# Side-chain swaps in a nanobody against a DUF3846 domain-containing protein

This site asks a binder to handle mixed chemistry. The target, a DUF3846 domain-containing protein from unclassified Caudoviricetes, presents a helix bearing arginine and glutamine, flanked by loops rich in proline and glycine. The long side chains have hydrocarbon stems and polar tips, and the loops expose backbone, so covering the nonpolar surface risks burying polar groups without partners.

Target sequence: MATQTALIIPADGSPVREVEYQDKDSYRTMSDGVGGTITTCPGFTMDAWANDDGFALALPLNVRVSQAVRAAYPYGIVGDVIIPKLTPTKRAKLTKMGLL

Starting nanobody (VHH): EVQLVESGGGLVQAGGSLRLSCAASGFTYSINVMTWYRQAPGKEREWVAAIFSDGVTFYADSVKGRFTISRDNSKNTVYLQMNSLKPEDTAVYYCNVQDYPNPYIALNYWGQGTQVTVSS

Predicted starting complex, target first:
Amino acid sequence: MATQTALIIPADGSPVREVEYQDKDSYRTMSDGVGGTITTCPGFTMDAWANDDGFALALPLNVRVSQAVRAAYPYGIVGDVIIPKLTPTKRAKLTKMGLL
Amino acid sequence: EVQLVESGGGLVQAGGSLRLSCAASGFTYSINVMTWYRQAPGKEREWVAAIFSDGVTFYADSVKGRFTISRDNSKNTVYLQMNSLKPEDTAVYYCNVQDYPNPYIALNYWGQGTQVTVSS
Repeated sequence: MATQTALIIPADGSPVREVEYQDKDSYRTMSDGVGGTITTCPGFTMDAWANDDGFALALPLNVRVSQAVRAAYPYGIVGDVIIPKLTPTKRAKLTKMGLL
Repeated sequence: EVQLVESGGGLVQAGGSLRLSCAASGFTYSINVMTWYRQAPGKEREWVAAIFSDGVTFYADSVKGRFTISRDNSKNTVYLQMNSLKPEDTAVYYCNVQDYPNPYIALNYWGQGTQVTVSS
């Protein structure tokens, strides 16, 4: 069974949430999670996606992601962030970052 | 008891300035980031500016160069200096602190808001 779990870290101050998806729906799930076209969210050691048009759309600062990645990326991250294919290893890394 | 209290709003002519304050009290920990939002009638709440405890700041593009956020960590107070005000800046301005005891629980603290009205 190709069911995967992604983590969504909202920019609006809501709690993180997990969504299940099938591998065949991966791009749609990531695109829906950020609200548009995806781009690499900097500062992570795993795939993380943000909205490619985030600044053009005036999306809000993602406070918790911006804080979590600041040592590696000292600029702001805007909009919701989604992290695909959660595994125990990724969860441990995200816990260390204060995101889980 | 946790409180965020905004002040400094008012009526001002376009091109004018206002300085908002937000005093935070009742927090049992050092607040890492304090944020300003605003909401105009009929619009969704919009992020304006944020400042981290180390002094790093971020601004929405619509206010860059006109607004300056600053903080006094000894008082847990944040300020928003708003210059070159435009009618489009008319909104209720809210101070916000986000706290995450763990990732699955988000605590959002909001002030009551302070009205800023910019007349043309």

All structures and binding effects here are computed, not measured. Numbering is sequential along each chain, with no antibody scheme applied.

At the start, the binder's Asn32 hydrogen-bonds to target Gln67, its Asp54 forms a salt bridge with target Arg70, and its Tyr100 rests against target Arg64. Each round swaps binder residues in the parent sequence, the best design up to that point, and is judged against it.

## Round 1: Phe58 to Met

The CDR2 swap Phe58 to Met is predicted to strengthen binding. Phenylalanine lies against target Leu61, Tyr75 and Gly76; methionine gives up Leu61 and adds Ser66, Arg70 and Pro74. A flexible nonpolar chain may fit between helix and loop better than a rigid ring. Binder Asn108 loses its hydrogen bond to the target's Gly13 backbone, but the swap is carried forward.

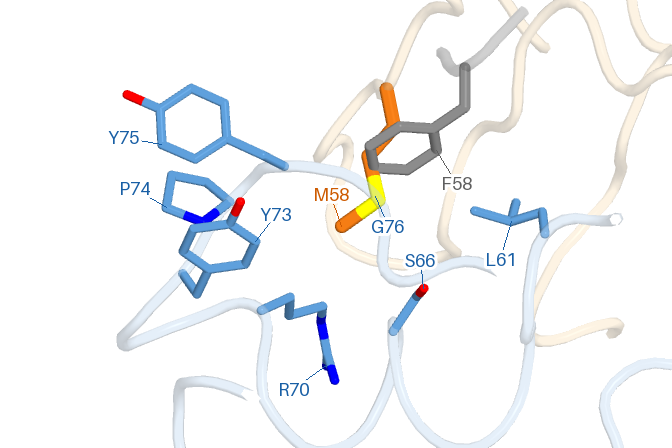
Phe58 to Met, with the old side chain gray, the new one orange, and target residues including Leu61, Ser66, Arg70 and Tyr75 blue. Dashes in these pictures mark polar contacts in a single prediction; a bond that most other predictions lack is treated as absent in the text.

## Round 2: Val56 to Phe, Gln98 to Asn, Ala106 to Ser

With Val56 to Phe in CDR2, and Gln98 to Asn and Ala106 to Ser in CDR3, the modelled binder appears to bind more tightly. Phe56 keeps valine's contact with target Arg70 and extends to Pro74, both good partners for an aromatic face. The shorter Asn98 leaves target Val63 and only grazes the loop from Ala11 to Gly13. Ser106 gives up target Pro15 and hydrogen-bonds to the Gly13 backbone, while the binder's framework Tyr37 gains a bond to the target's Leu61 backbone. All three swaps are kept, and their contributions cannot be separated here.

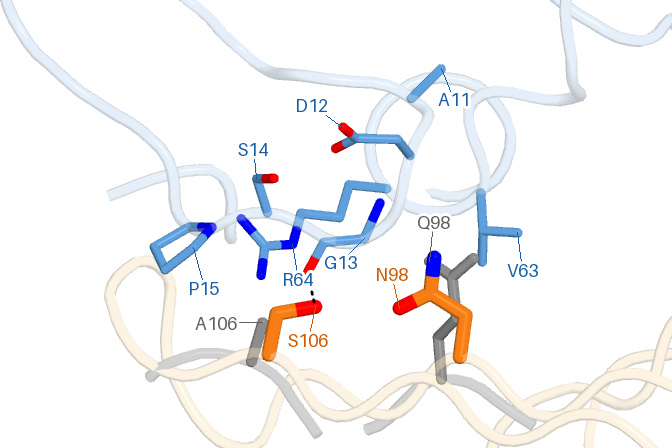
Ala106 to Ser and Gln98 to Asn, with target Ala11 through Pro15, Val63 and Arg64.

## Round 3: Thr35 to Ile, Pro103 to Glu

In silico, affinity with Thr35 to Ile in CDR1 and Pro103 to Glu in CDR3 improves over the parent sequence. Binder position 35 is marginal to the interface before and after. Pro103 makes backbone hydrogen bonds with target Val16 and Arg64 and touches Leu99 and Leu100, whereas Glu103 merely brushes target Pro15. These lost contacts do not explain the gain. Both swaps are kept.

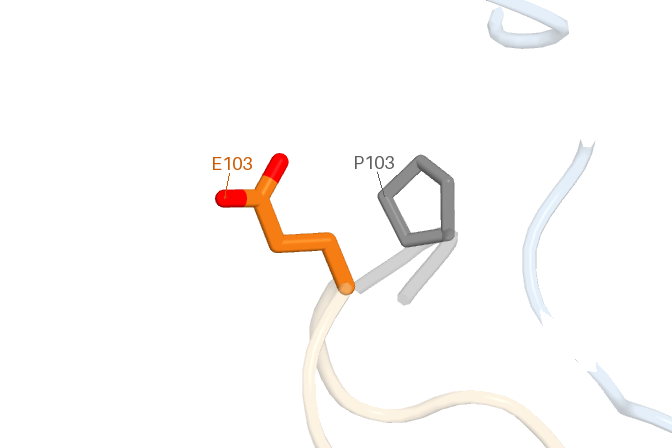
Pro103 to Glu, with the old binder laid onto the new pose and no target residue close enough to draw.

## Round 4: Phe52 to Met, Phe56 to Leu, Thr57 to Glu

The CDR2 swaps Phe52 to Met, Phe56 to Leu and Thr57 to Glu are predicted to weaken binding greatly. Met52 retains target Gln67 and adds Arg70, and binder position 57 stays peripheral. Leu56 no longer reaches target Pro74, and binder Met58 comes off target Arg70. Those losses may matter, but no swap is isolated. The parent sequence stands.

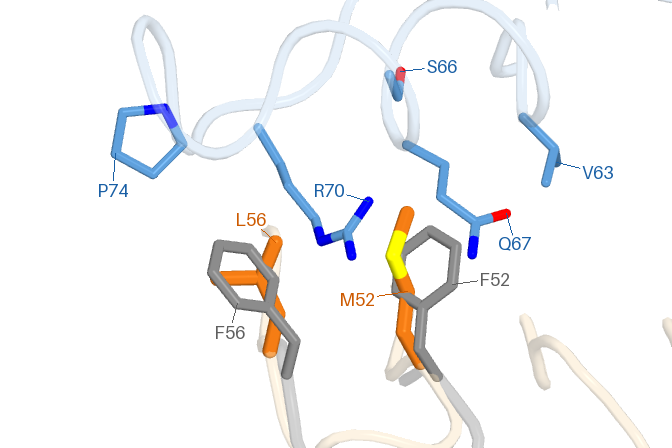
Phe52 to Met and Phe56 to Leu beside target Gln67, Arg70 and Pro74.

## Round 5: Phe52 to Tyr, Phe56 to Val, Met58 to Tyr

With Phe52 to Tyr, Phe56 to Val and Met58 to Tyr, the binder is expected to bind far less tightly. The original residues together cover target Ser66, Gln67, Arg70, Pro74 and Tyr75. The variant cannot be placed reliably, so its contacts are unknown, and it is dropped.

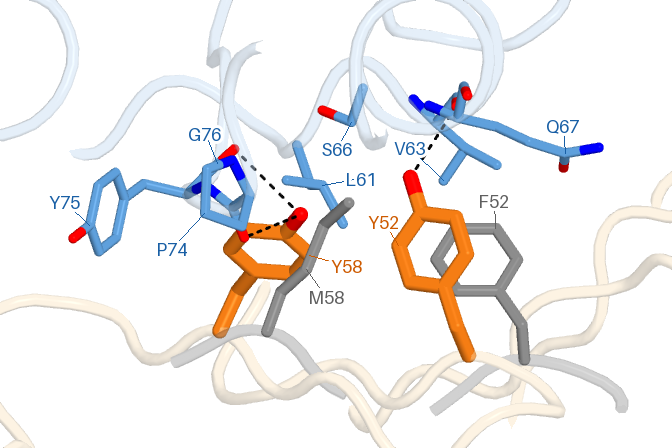
Met58 to Tyr and Phe52 to Tyr, with target Ser66, Gln67 and Pro74 through Gly76.

## Round 6: Phe56 to Leu

The computed affinity of the Phe56 to Leu variant falls far below that of the parent sequence. The ring's contacts with target Arg70 and Pro74 give way to an uncertain binding arrangement. Since leucine is also hydrophobic, this lone swap suggests that the ring's flatness or reach is what counts. Phe56 stays.

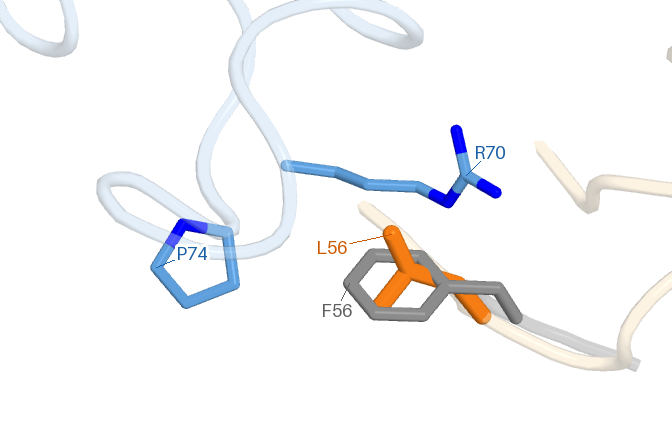
Phe56 to Leu beside target Arg70 and Pro74.

## Round 7: Phe56 to Trp, Asn98 to His, Tyr100 to Leu

Phe56 to Trp in CDR2, with Asn98 to His and Tyr100 to Leu in CDR3, is predicted to weaken binding sharply. Trp56 preserves the contacts with target Arg70 and Pro74. His98 touches target Val63 but lacks the bond that Asn98 by now makes to the target's Ala11 backbone. Tyr100 spans target Gly13, Val63 and Arg64, while Leu100 only skims Gln67. The CDR3 losses are a plausible cause, though tryptophan is not cleared, and none of the swaps is kept.

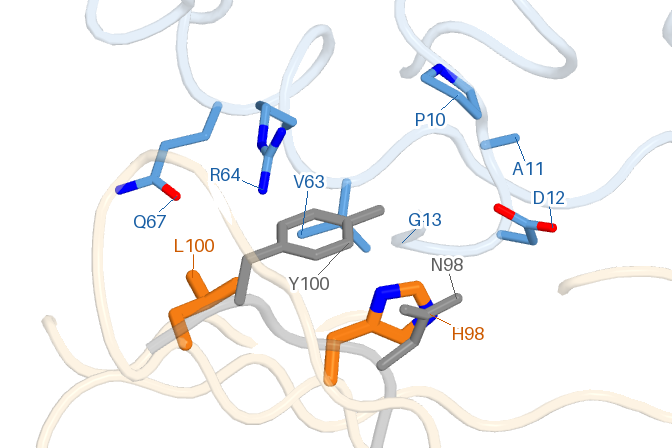
Tyr100 to Leu and Asn98 to His, with target Ala11, Gly13, Val63, Arg64 and Gln67.

## Round 8: Phe56 to Gln, Tyr100 to Glu

With Phe56 to Gln and Tyr100 to Glu, the modelled binder appears to hold the target much more loosely. It also sits differently, with Gln56 hydrogen-bonded to target Arg91 and Glu100 against target Lys96. Losing both rings probably removes packing that holds it over the target's Arg64 and Arg70. The parent sequence is retained.

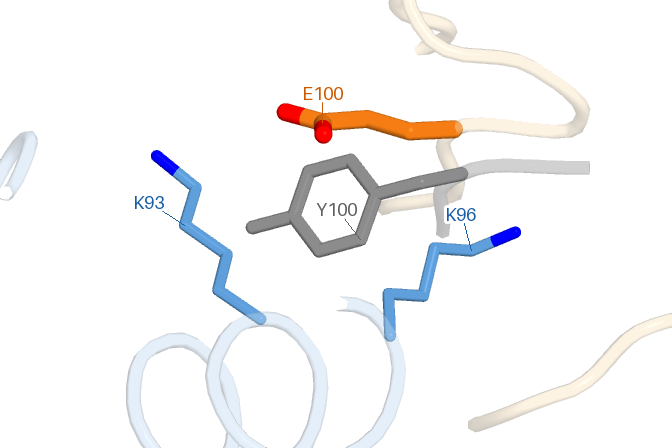
Tyr100 to Glu near target Lys93 and Lys96, with the old binder laid onto the new pose.

## Round 9: Asn32 to Ser, Asp54 to Glu, Tyr100 to Val

In silico, affinity with Asn32 to Ser, Asp54 to Glu and Tyr100 to Val declines steeply. The swaps alter the partners of target Gln67, Arg70 and Arg64 at once, and no dependable pose emerges. Glutamate keeps aspartate's charge on a longer chain, but its own effect cannot be read here. All three are discarded.

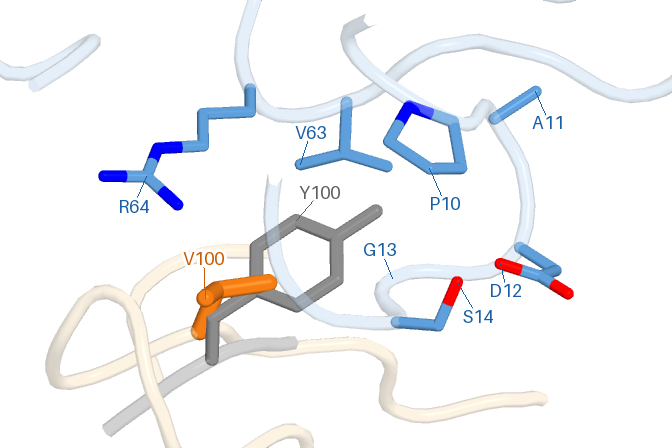
Tyr100 to Val, with target Pro10 through Ser14, Val63 and Arg64.

## Round 10: Asn32 to Tyr, Tyr100 to His, Glu103 to Ala

Asn32 to Tyr in CDR1, with Tyr100 to His and Glu103 to Ala in CDR3, is predicted to weaken binding greatly. Tyr32 loses the hydrogen bond to target Gln67 and finds no stable partner. His100 hydrogen-bonds to target Arg64 but lets go of Val63, and Ala103 restores backbone pairing with target Val16. The new bonds apparently do not offset the losses, and the variant is set aside.

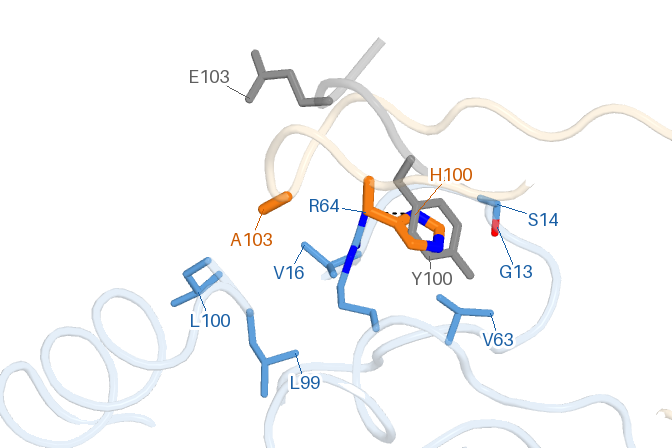
Tyr100 to His and Glu103 to Ala, with target Gly13, Val16, Val63, Arg64 and Leu100.

## Round 11: Asn32 to Ser

With Asn32 to Ser, the binder is expected to bind less tightly. Asparagine's hydrogen bond to target Gln67 disappears, serine makes no lasting contact, and binder Met58 slips off target Arg70. Serine can form hydrogen bonds but is probably too short here. Asn32 stays.

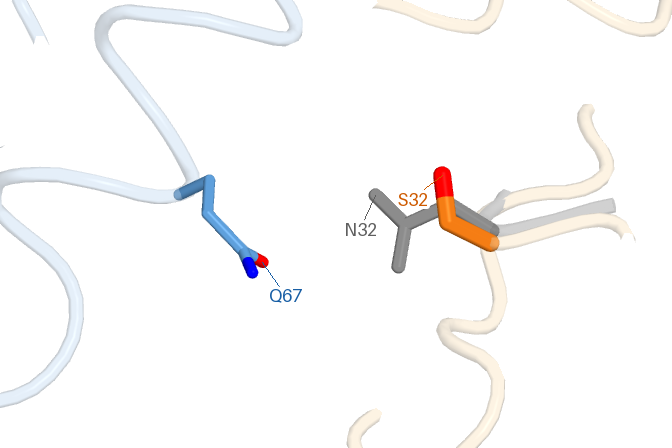
Asn32 to Ser beside target Gln67.

## Round 12: Phe56 to Thr, Tyr100 to Trp

Computed affinity with Phe56 to Thr and Tyr100 to Trp drops far below that of the parent sequence. No trustworthy pose shows what replaces the rings' contacts around target Arg70 and Arg64. Given the leucine result, losing Phe56 could suffice, which leaves Trp100 an open question. Neither swap is kept.

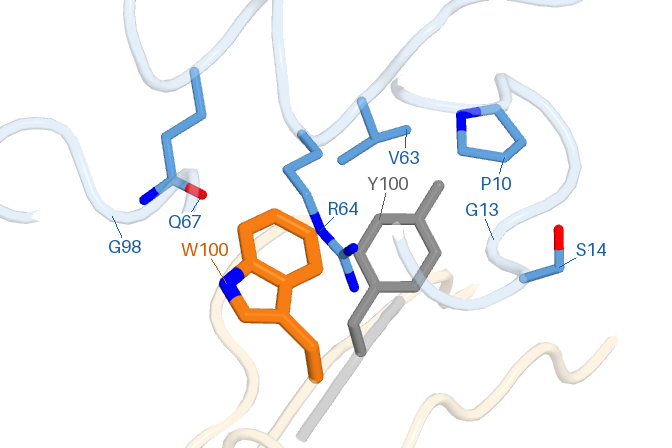
Tyr100 to Trp, with target Gly13, Val63, Arg64 and Gln67.

## Round 13: Met58 to Tyr

The CDR2 swap Met58 to Tyr is predicted to weaken binding severely. Tyrosine hydrogen-bonds to the target's Ser66 backbone and adds Pro74 and Gly76, but leaves Arg70. Binder Trp47 also trades target Phe55 and Gly76 for Val78. The starting Phe58 missed Arg70 too, which suggests that rings fit poorly here, although the contacts alone hardly explain so large a drop. Met58 stays.

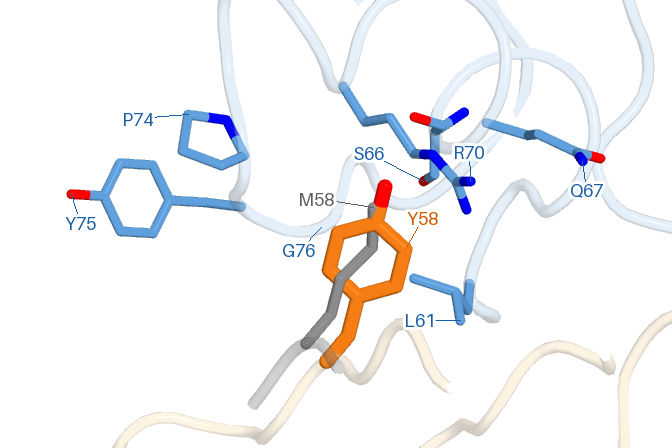
Met58 to Tyr among target Ser66, Arg70 and Pro74 through Gly76.

## Round 14: Ser106 to Ile

With Ser106 to Ile, the modelled binder appears to bind about as tightly as before. Isoleucine forfeits the bond to the target's Gly13 backbone but lies along Gly13, Ser14 and Pro15, while binder Tyr100 loses target Val63. Broader packing may balance these losses. Without a clear gain, Ser106 remains.

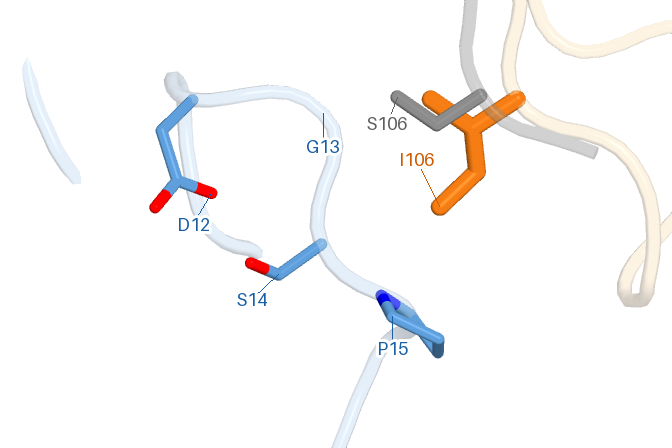
Ser106 to Ile beside target Asp12 through Pro15.

## Round 15: Phe52 to Tyr, Phe56 to Val, Met58 to Phe

In silico, affinity with Phe52 to Tyr, Phe56 to Val and Met58 to Phe declines sharply. The parent sequence's packing around target Gln67, Arg70 and Pro74 gives way to an unreliable pose. The variant undoes the favorable Met58 swap and removes the Phe56 ring, so Tyr52 need not be responsible. It is dropped.

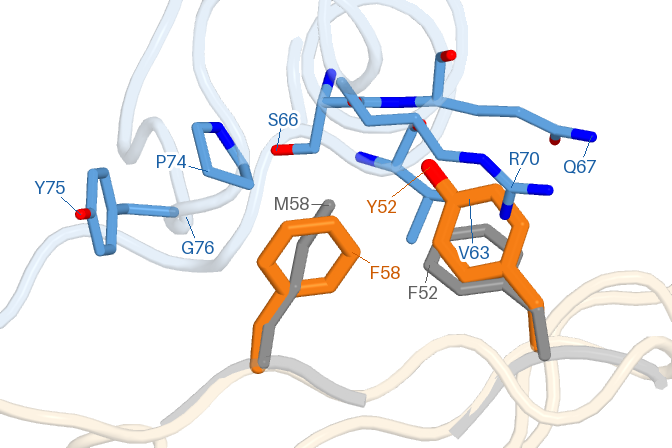
Met58 to Phe and Phe52 to Tyr, with the variant laid onto the earlier design's pose near target Ser66, Gln67, Arg70 and Tyr75.

## Round 16: Asp54 to Trp, Tyr100 to Ser

Asp54 to Trp in CDR2 and Tyr100 to Ser in CDR3 are together predicted to weaken binding greatly. Tryptophan cannot form the salt bridge with target Arg70, and serine is probably too small to span target Gly13, Val63 and Arg64. The pose is too uncertain to confirm either explanation, and the parent sequence stands.

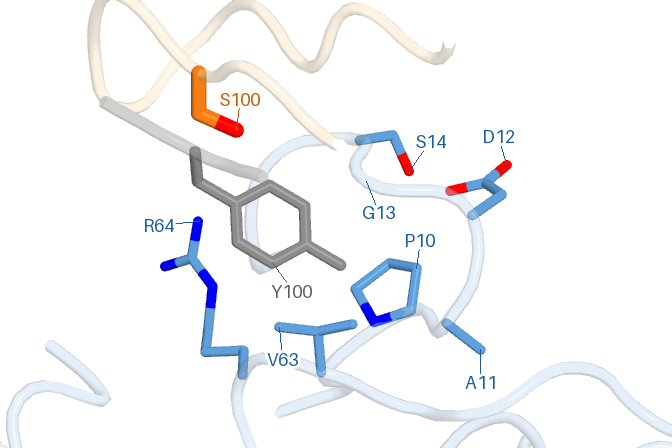
Tyr100 to Ser, with the variant laid onto the earlier design's pose near target Gly13, Val63 and Arg64.

## The resulting design

The best design overall comes from round 3 and carries Thr35 to Ile, Val56 to Phe, Phe58 to Met, Gln98 to Asn, Pro103 to Glu and Ala106 to Ser. It is predicted to bind far better than the starting nanobody, with a confidently modelled interface.

Final sequence: EVQLVESGGGLVQAGGSLRLSCAASGFTYSINVMIWYRQAPGKEREWVAAIFSDGFTMYADSVKGRFTISRDNSKNTVYLQMNSLKPEDTAVYYCNVNDYPNEYISLNYWGQGTQVTVSS

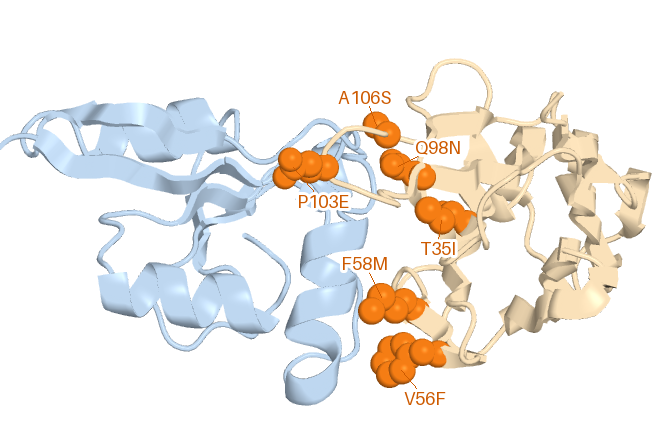
The whole final complex, with the target pale blue, the binder pale orange and side chains that differ from the start as orange spheres.

## What this target wants from a binder

The predictions favor a CDR2 that surrounds target Arg70, with Asp54 supplying negative charge, Phe56 an aromatic face that also reaches target Pro74, and Met58 a flexible nonpolar chain. Target Gln67 takes a hydrogen bond from binder Asn32 and packing from binder Phe52. Single swaps support Asn32, Phe56 and Met58 directly; Phe52 and Asp54 change only in combinations.

In CDR3, the favored design lays Tyr100 across target Gly13, Val63 and Arg64 and bonds Asn98 to the target's Ala11 backbone. Every Tyr100 replacement fares far worse, though always alongside other swaps. Binder position 106 accepts serine or isoleucine, and close contact at position 103 seems dispensable. The binder's framework Tyr37 and Trp47 cover the area around target Leu61 and remain untested.

The predictions argue against removing the ring at binder position 56, introducing one at 58, or shortening Asn32. They also favor keeping the packing around the target's Arg64 and Arg70 over trading it for an extra hydrogen bond.